Researcher: How does a binder hold a surface where acidic side chains crowd around exposed hydrophobic groups and a strand's backbone? That is the problem on this DUF5678 domain-containing protein from Paenibacillaceae.

The target sequence is MSDLRWNEVQERFPNEWVVFEATKAYSKEGQRYIEEMTVIDVFEDSSKALKRYSELHQQAPHREYCFFHTSRPEVVARERYMGIRGPR

The starting nanobody is QVQLVESGGGLVQAGGSLRLSCAASGFTVSSYTMAWFRRAPGKEREFVAAIYKGGSFTYYTDSVKGRFTISRDHAKNTVSLQMNSLRPEDTAVYYCARRDEGGGLFSPEYYDYWGQGTRVTVSA

Here is the predicted structure of the unmutated complex.
């Protein structure tokens, strides 16, 4: 899967929960901005997206996996303090 | 009761075309996202194309974009895959599948019903 920007993801996968790995991102003022990502899969249900995210995170906790719904205008996340990244 | 039956596979020379068809029974194809997967010899099933439920929106894996077209015929309750500019690497068994509600798009585990497959062989 090629790296995409969020607007490209939104165009290709309307109304989906997208599980992805951030491939180009930066931090500014406590927030993480994701510029490019590799889509892993897309889901109709948030609970199934969360399950997939959790599996990926358990296997490789250092990799920057995320999931967002394509209805969101941008992919920006608060940087986590030491410990848990993402839900669960 | 739910059944998917593929047809239209065969032997074709590189550069040629084939049209696969998937006849559905036991459900209305427009109510589900439908996909084609393929399995090349010695490989796992891989996603090829999908057509979203309720509409005309489609998605293609990069290797087939611009060459393959997925479509749906509501009256016949079928899904089709028009395959143009075929290459030897398109050689595979092609499967029609129905996306499970809430499931993912790209992995076979998210599809609850499958056809038996139709073989496509592309010779050099």
């Amino acid at each position: 899967m090629s790296d995409l920007r969020w607007n490209e993801v939104q165009e290709r996968f309307p109304n989906e929960w997208v599980v992805f790995e951030a491939t180009k991102a930066y931090s500014k003022e406590g927030q993480r901005y994701i510029e490019e990502m590799t889509v892993i899969d897309v889901f109709e249900d948030s609970s199934k997206a969360l399950k997939r995210y959790s599996e990926l995170h358990q296997q490789a906790p250092h990799r920057e996996y995320c999931f967002f719904h394509t209805s969101r205008p941008e992919v920006v996340a608060r940087e986590r303090y030491m410990g848990i990244r993402g839900p669960r | 009761q739910v059944q998917l039956v593929e047809s239209g596979g065969g032997l074709v020379q590189a550069g040629g075309s084939l049209r696969l068809s998937c006849a559905a029974s036991g459900f209305t194809v427009s109510s589900y996202t439908m996909a084609w997967f393929r399995r090349a010899p010695g490989k796992e099933r891989e996603f090829v194309a999908a057509i979203y439920k309720g509409g005309s929106f489609t998605y293609y894996t990069d290797s087939v974009k611009g060459r393959f077209t997925i479509s749906r015929d509501h009256a016949k309750n079928t899904v089709s895959l028009q395959m143009n500019s075929l290459r030897p690497e398109d050689t595979a068994v092609y499967y029609c599948a129905r996306r499970d509600e809430g499931g993912g798009l790209f992995s076979p585990e998210y599809y609850d019903y499958w056809g038996q497959g139709t073989r496509v062989t592309v010779s050099a």

Modeller: Buried polar groups lose water, so they generally need new partners. Every structure here is computed, and every verdict on binding comes from a predicted interface rather than a measurement. Numbering is sequential along each chain, with no antibody scheme.

Researcher: In which direction does Leu105→Ile, in the binder's CDR3 loop, push binding?

Modeller: Steeply downward, in the prediction. Leu105 rests against the target's Phe13 and Val42 while its backbone hydrogen-bonds to Asp41 and Val42. The mutant cannot be placed reliably. Isoleucine branches closer to the backbone, which may disturb those bonds.

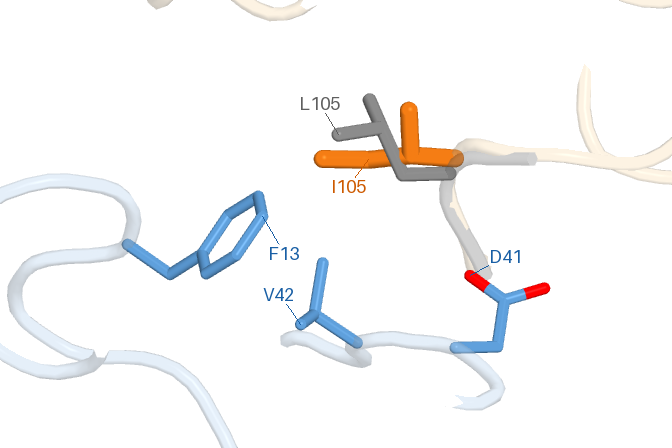
Leu105→Ile, with the old side chain gray, the new one orange, and target residues Phe13, Asp41 and Val42 blue. The close-ups each come from a single predicted structure, whose polar contacts are dashed; the text follows the consensus of the predictions, so the two can differ.

Researcher: Would the neighbouring Phe106→Arg mutant bind more weakly than the start, or more strongly?

Modeller: Far more weakly, by prediction. Phe106 lies against the target's Met1, Phe13 and Asp41. Arginine might seem suited to the aspartate, but no dependable complex emerges, suggesting that the ring's packing matters more.

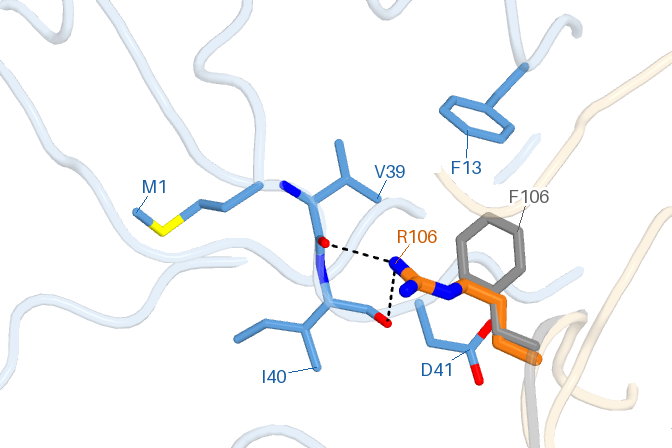
Phe106→Arg beside target Met1, Phe13 and Asp41.

Researcher: Would Tyr59→Val in CDR2, with Gly102→Tyr, Leu105→Trp and Ser107→Arg in CDR3, strengthen the grip?

Modeller: No, the modelled grip weakens greatly. Tyr59 normally packs against the target's Arg12 and Phe13, Gly102 makes backbone hydrogen bonds to Glu44 and Asp45, and Ser107 grazes Asp41. The enlarged loop may no longer fit, but its placement is uncertain and no single substitution can be blamed.

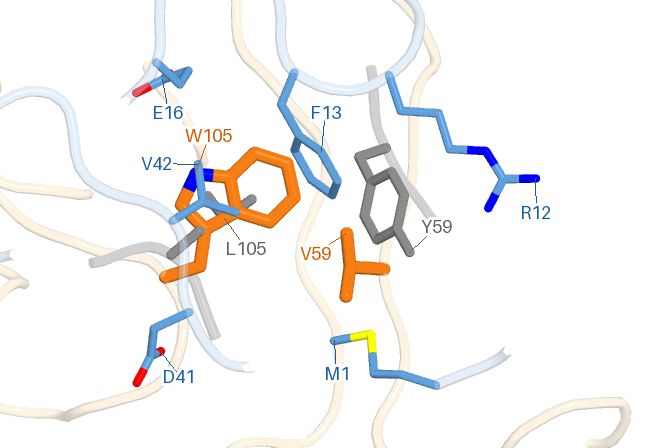
Leu105→Trp and Tyr59→Val near target Arg12, Phe13 and Val42.

Researcher: What would you expect Arg99→Tyr, in CDR3, to do to binding, if anything?

Modeller: I expect a large loss. Arg99 forms salt bridges with the target's Glu16 and Glu44 and hydrogen-bonds to the Val42 backbone. Neutral tyrosine gives no convincing arrangement, plausibly because both acids lose a countercharge.

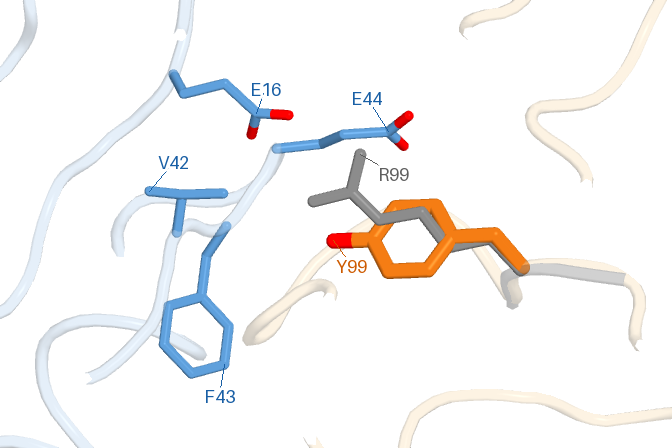
Arg99→Tyr, laid onto the earlier design's pose, near target Glu16, Val42 and Glu44.

Researcher: Which way does Phe57→Trp, in CDR2, move binding?

Modeller: Upward, as computed, making this the best design so far. Both rings sit against the target's Pro14. The broader indole may cover proline's nonpolar ring better, though it gains no new partner.

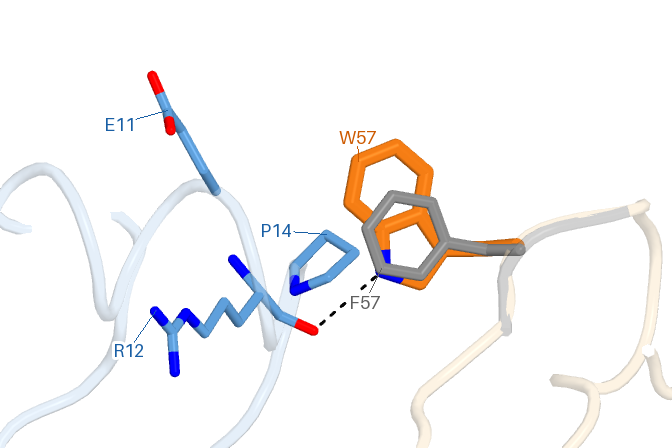
Phe57→Trp beside target Glu11, Arg12 and Pro14.

Researcher: With Trp57 carried forward, would Trp57→Val plus the CDR3 substitutions Asp100→Tyr, Glu101→Asp and Leu105→Tyr make binding weaker or stronger?

Modeller: Much weaker, the prediction says. Val57 loses the target's Pro14, Tyr100 finds no lasting partner, and Asp101 trades a backbone bond to Lys48 for a place near the like-charged Glu44. Tyr105 and Tyr59 now hydrogen-bond to target Glu16, while the binder's Tyr52 switches from Glu16 to Glu44. Lost packing and charge repulsion may outweigh the new bonds.

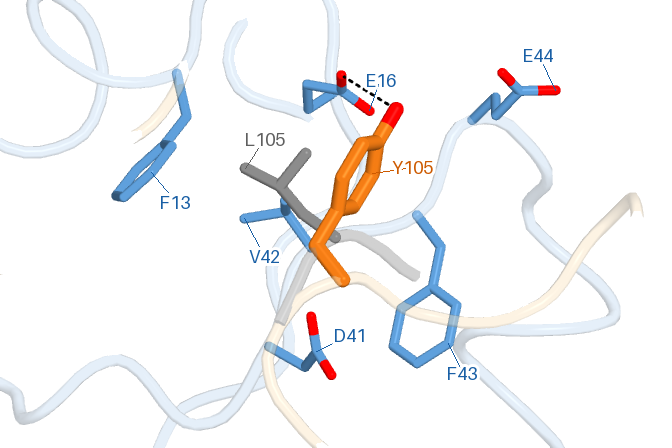
Leu105→Tyr among target Glu16, Asp41 and Val42.

Researcher: Would Gly102→Ser, Phe106→Thr and Tyr110→Phe, all in CDR3, tighten the hold?

Modeller: No, the predicted hold is far looser, with no trustworthy geometry. Tyr110 leans on the target's Phe43, which phenylalanine could also do. Shrinking the side chain at 106 or restricting the backbone at 102 seems likelier to hurt, but the effects are not separated.

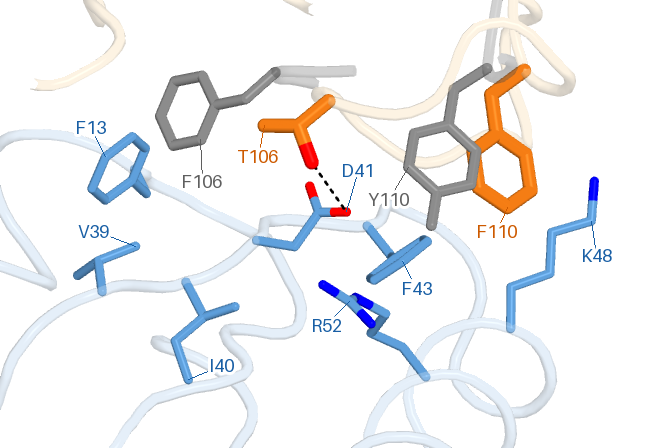
Phe106→Thr and Tyr110→Phe near target Phe13, Asp41 and Phe43.

Researcher: What do you expect from Tyr52→Arg and Trp57→Ala in CDR2, with Arg99→Leu and Tyr110→Gln?

Modeller: Stronger predicted binding, so all four enter the best design so far. The binder's Arg52 replaces tyrosine's hydrogen bond to target Glu16 with salt bridges to Glu16 and Glu44, apparently taking over from Arg99. Ala57, Leu99 and Gln110 make no persistent contact, and Gly102 loses its backbone bonds. However, binder Tyr59 gains a hydrogen bond to Glu16, and framework Asp62 pairs with target Arg12. The gain belongs to the combination.

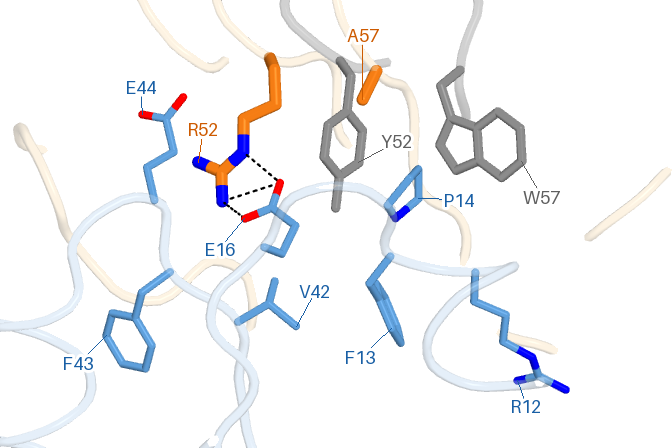
Tyr52→Arg and Trp57→Ala near target Pro14, Glu16 and Glu44.

Researcher: In which direction do Ala57→Phe, Leu99→Arg and, in CDR3, Asp112→Lys push that design?

Modeller: Upward in predicted strength, and this becomes the best design so far. Phe57 covers the target's Pro14, while Arg99 recovers both salt bridges and its bond to Val42. The binder's Arg52 leaves Glu44 to hydrogen-bond with the Pro14 backbone, and Gly102 bonds to Glu44 again. Lys112 has no stable partner, so contacts cannot explain any contribution from it.

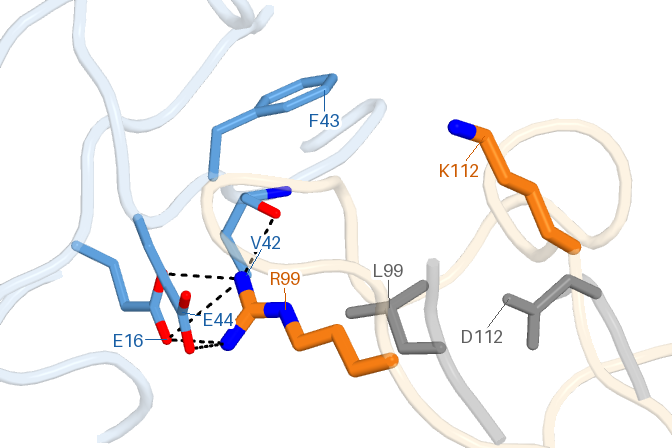
Leu99→Arg and Asp112→Lys, with target Glu16, Val42 and Glu44.

Researcher: Would adding Thr33→Val in CDR1, Arg99→Lys and Gly102→Ala give a weaker binder or a stronger one?

Modeller: A far weaker one, as modelled. Val33 loses a glancing contact with target Glu44, Lys99 holds neither glutamate, and Ala102 touches Lys48 instead of bonding to Glu44 and Asp45. The binder's Lys53 also loses its bridge to Glu44, although Arg52 moves there. Lysine may lack the reach and multiple bonding directions of arginine.

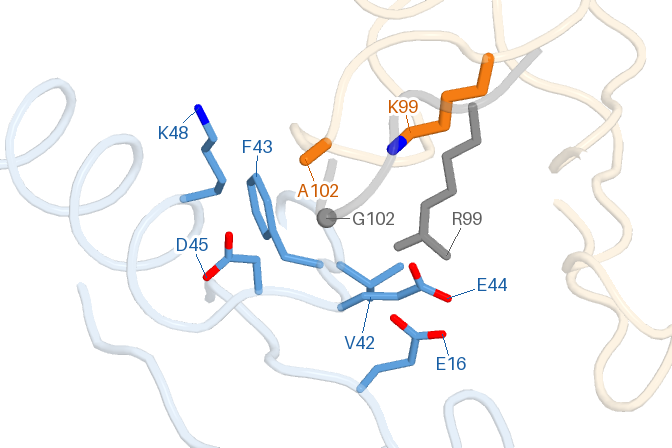
Gly102→Ala and Arg99→Lys near target Glu16, Glu44, Asp45 and Lys48.

Researcher: Would Asp100→Lys, Gly103→Ser and Gly104→Lys, in CDR3, improve the grip?

Modeller: No, computed binding falls sharply, and the mutant has no well-defined position. The original residues only brush the target, Asp100 at Glu44 and the glycines mainly along Asp41 to Glu44. Positive charge looks attractive there, but the glycines may permit a close approach that side chains prevent.

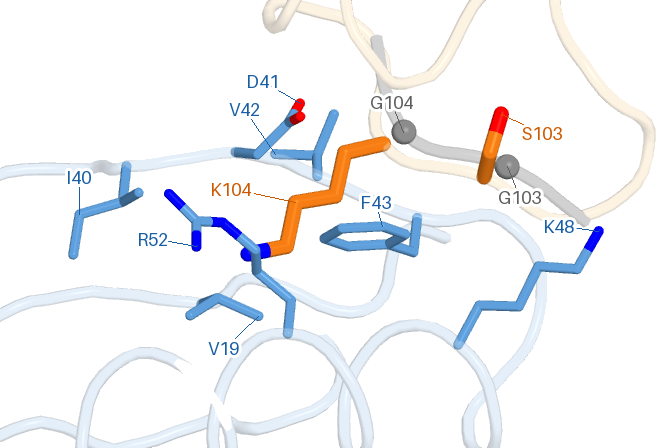
Gly104→Lys and Gly103→Ser, laid onto the earlier design's pose, near target Asp41, Phe43 and Lys48.

Researcher: What effect, if any, should Gly102→His, Gly103→Ser, Gly104→Tyr and Leu105→Tyr have?

Modeller: A severe weakening is predicted. Gly102 and Leu105 pin this stretch to the target's backbone, at Glu44 and Asp45 on one end and Val42 on the other. Enlarging the whole stretch could break that pairing, though no reliable structure shows how.

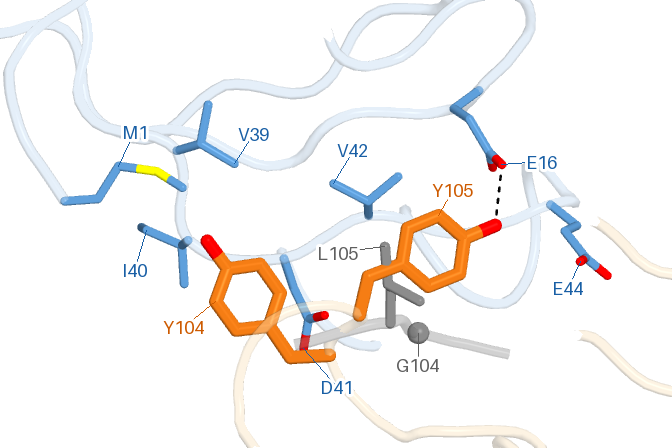
Leu105→Tyr and Gly104→Tyr near target Glu16, Asp41 and Val42.

Researcher: Where do Arg99→Leu, Glu101→Asp and Gln110→Tyr take binding?

Modeller: Downward in the prediction, though less steeply. Asp101 keeps the backbone bond to target Lys48, and Tyr110 meets Phe43, as Gln110 does in the best design so far. Leu99 gives up the salt bridges, the likeliest cost. The binder's Arg52 shifts from Pro14 to Glu44, perhaps compensating in part.

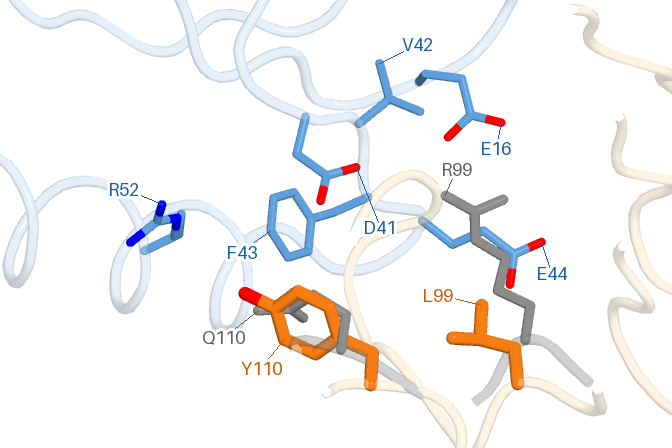
Arg99→Leu and Gln110→Tyr near target Glu16, Phe43 and Glu44.

Researcher: Would a mutant with Arg99→Trp, Asp100→Ser, Gly103→Ala and Leu105→Trp bind less tightly or more?

Modeller: Much less tightly, by computation, and how it would sit is unclear. Positions 100 and 103 have only light contacts to lose. Tryptophan, however, cannot replace Arg99's salt bridges, and at 105 it may be too bulky beside target Val42.

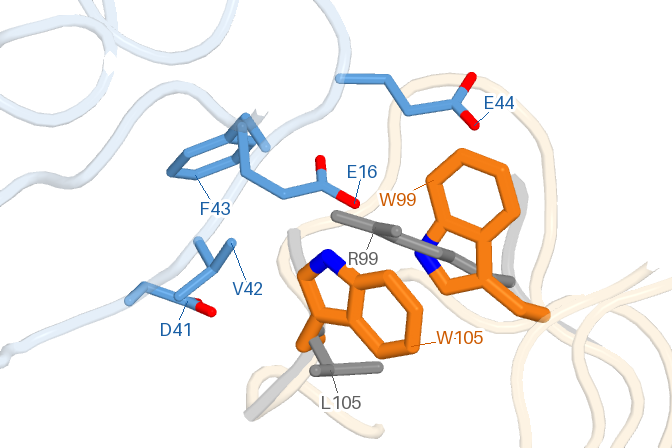
Leu105→Trp and Arg99→Trp near target Glu16, Val42 and Glu44.

Researcher: Would Arg99→Lys, Gly103→Asn and Glu109→Tyr, all in CDR3, strengthen binding?

Modeller: No, predicted binding is far weaker. Asn103 gains a hydrogen bond to target Lys48, but Lys99 merely skims Glu44, and Tyr109 loses a faint contact with the target's Arg52. The binder's own Arg52 again leaves Pro14 for Glu44, while Lys53 loses its bridge. Both Lys99 mutants suggest that charge alone is insufficient, though neither isolates that substitution.

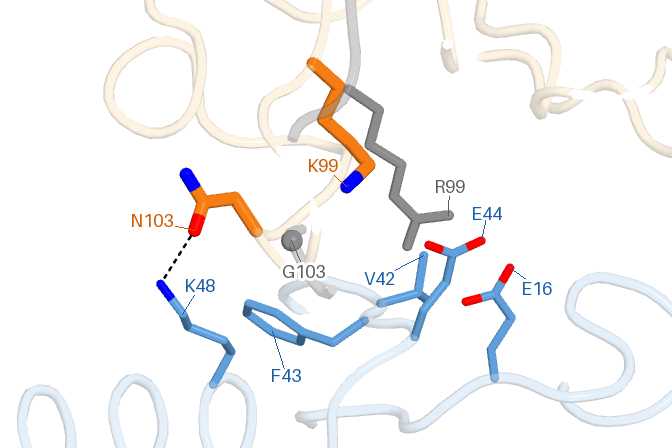
Arg99→Lys and Gly103→Asn near target Glu16, Glu44 and Lys48.

Researcher: What would you expect of Leu105→Tyr, Phe106→Tyr and Ser107→Asn?

Modeller: A large drop in modelled binding, with no credible docking. In the best design so far, Leu105 and Phe106 both press against target Val42, and Ser107 hydrogen-bonds to Asp41 through backbone and side chain. The added hydroxyls may be costly to bury, and asparagine may not reproduce serine's geometry.

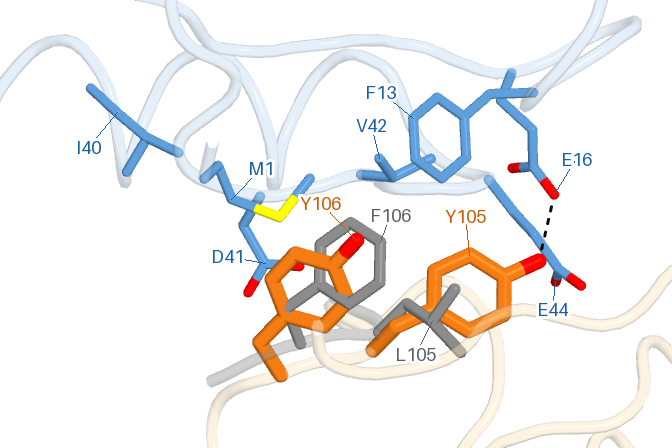
Phe106→Tyr and Leu105→Tyr near target Phe13, Asp41 and Val42.

Researcher: Which design ranks highest overall?

Modeller: The one differing from the start by Tyr52→Arg, Tyr110→Gln and Asp112→Lys, with Phe57 and Arg99 back in place. It is predicted to bind far better than the start, through a confidently modelled interface.

Its sequence is QVQLVESGGGLVQAGGSLRLSCAASGFTVSSYTMAWFRRAPGKEREFVAAIRKGGSFTYYTDSVKGRFTISRDHAKNTVSLQMNSLRPEDTAVYYCARRDEGGGLFSPEQYKYWGQGTRVTVSA

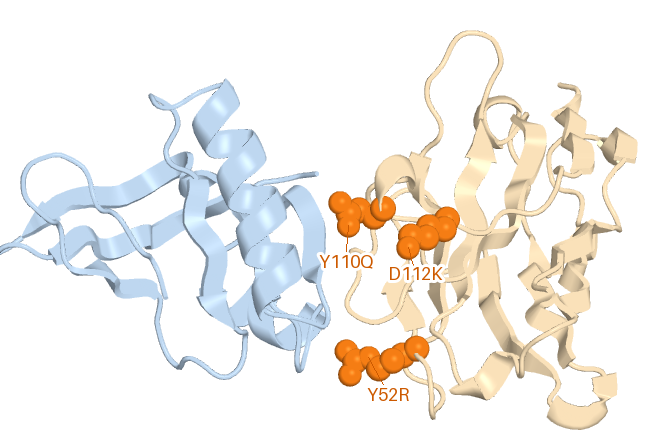
The whole final complex, with the target pale blue, the binder pale orange and side chains that differ from the start as orange spheres.

Researcher: What does this target want from a binder?

Modeller: The predictions favor an arginine bridging the target's Glu16 and Glu44. Binder position 99 supplies it in the top design, with Lys53 also at Glu44 and Arg52 free to engage Pro14. They favor an aromatic ring at 57 over that proline, where tryptophan beats phenylalanine in the starting background. Binder Tyr59 meets target Phe13 and Glu16, Asp62 pairs with Arg12, and either glutamine or tyrosine at 110 can lie against Phe43.

In CDR3, they favor glycines at 102 to 104 running close along the target, then hydrophobic Leu105 and Phe106, and a small polar Ser107 at target Asp41. They argue against isoleucine at 105, arginine at 106 and removing Arg99 with nothing to take its role. On the less direct evidence of combined substitutions, they also disfavor lysine at 99, aromatic bulk at 105 and side chains on the glycine stretch.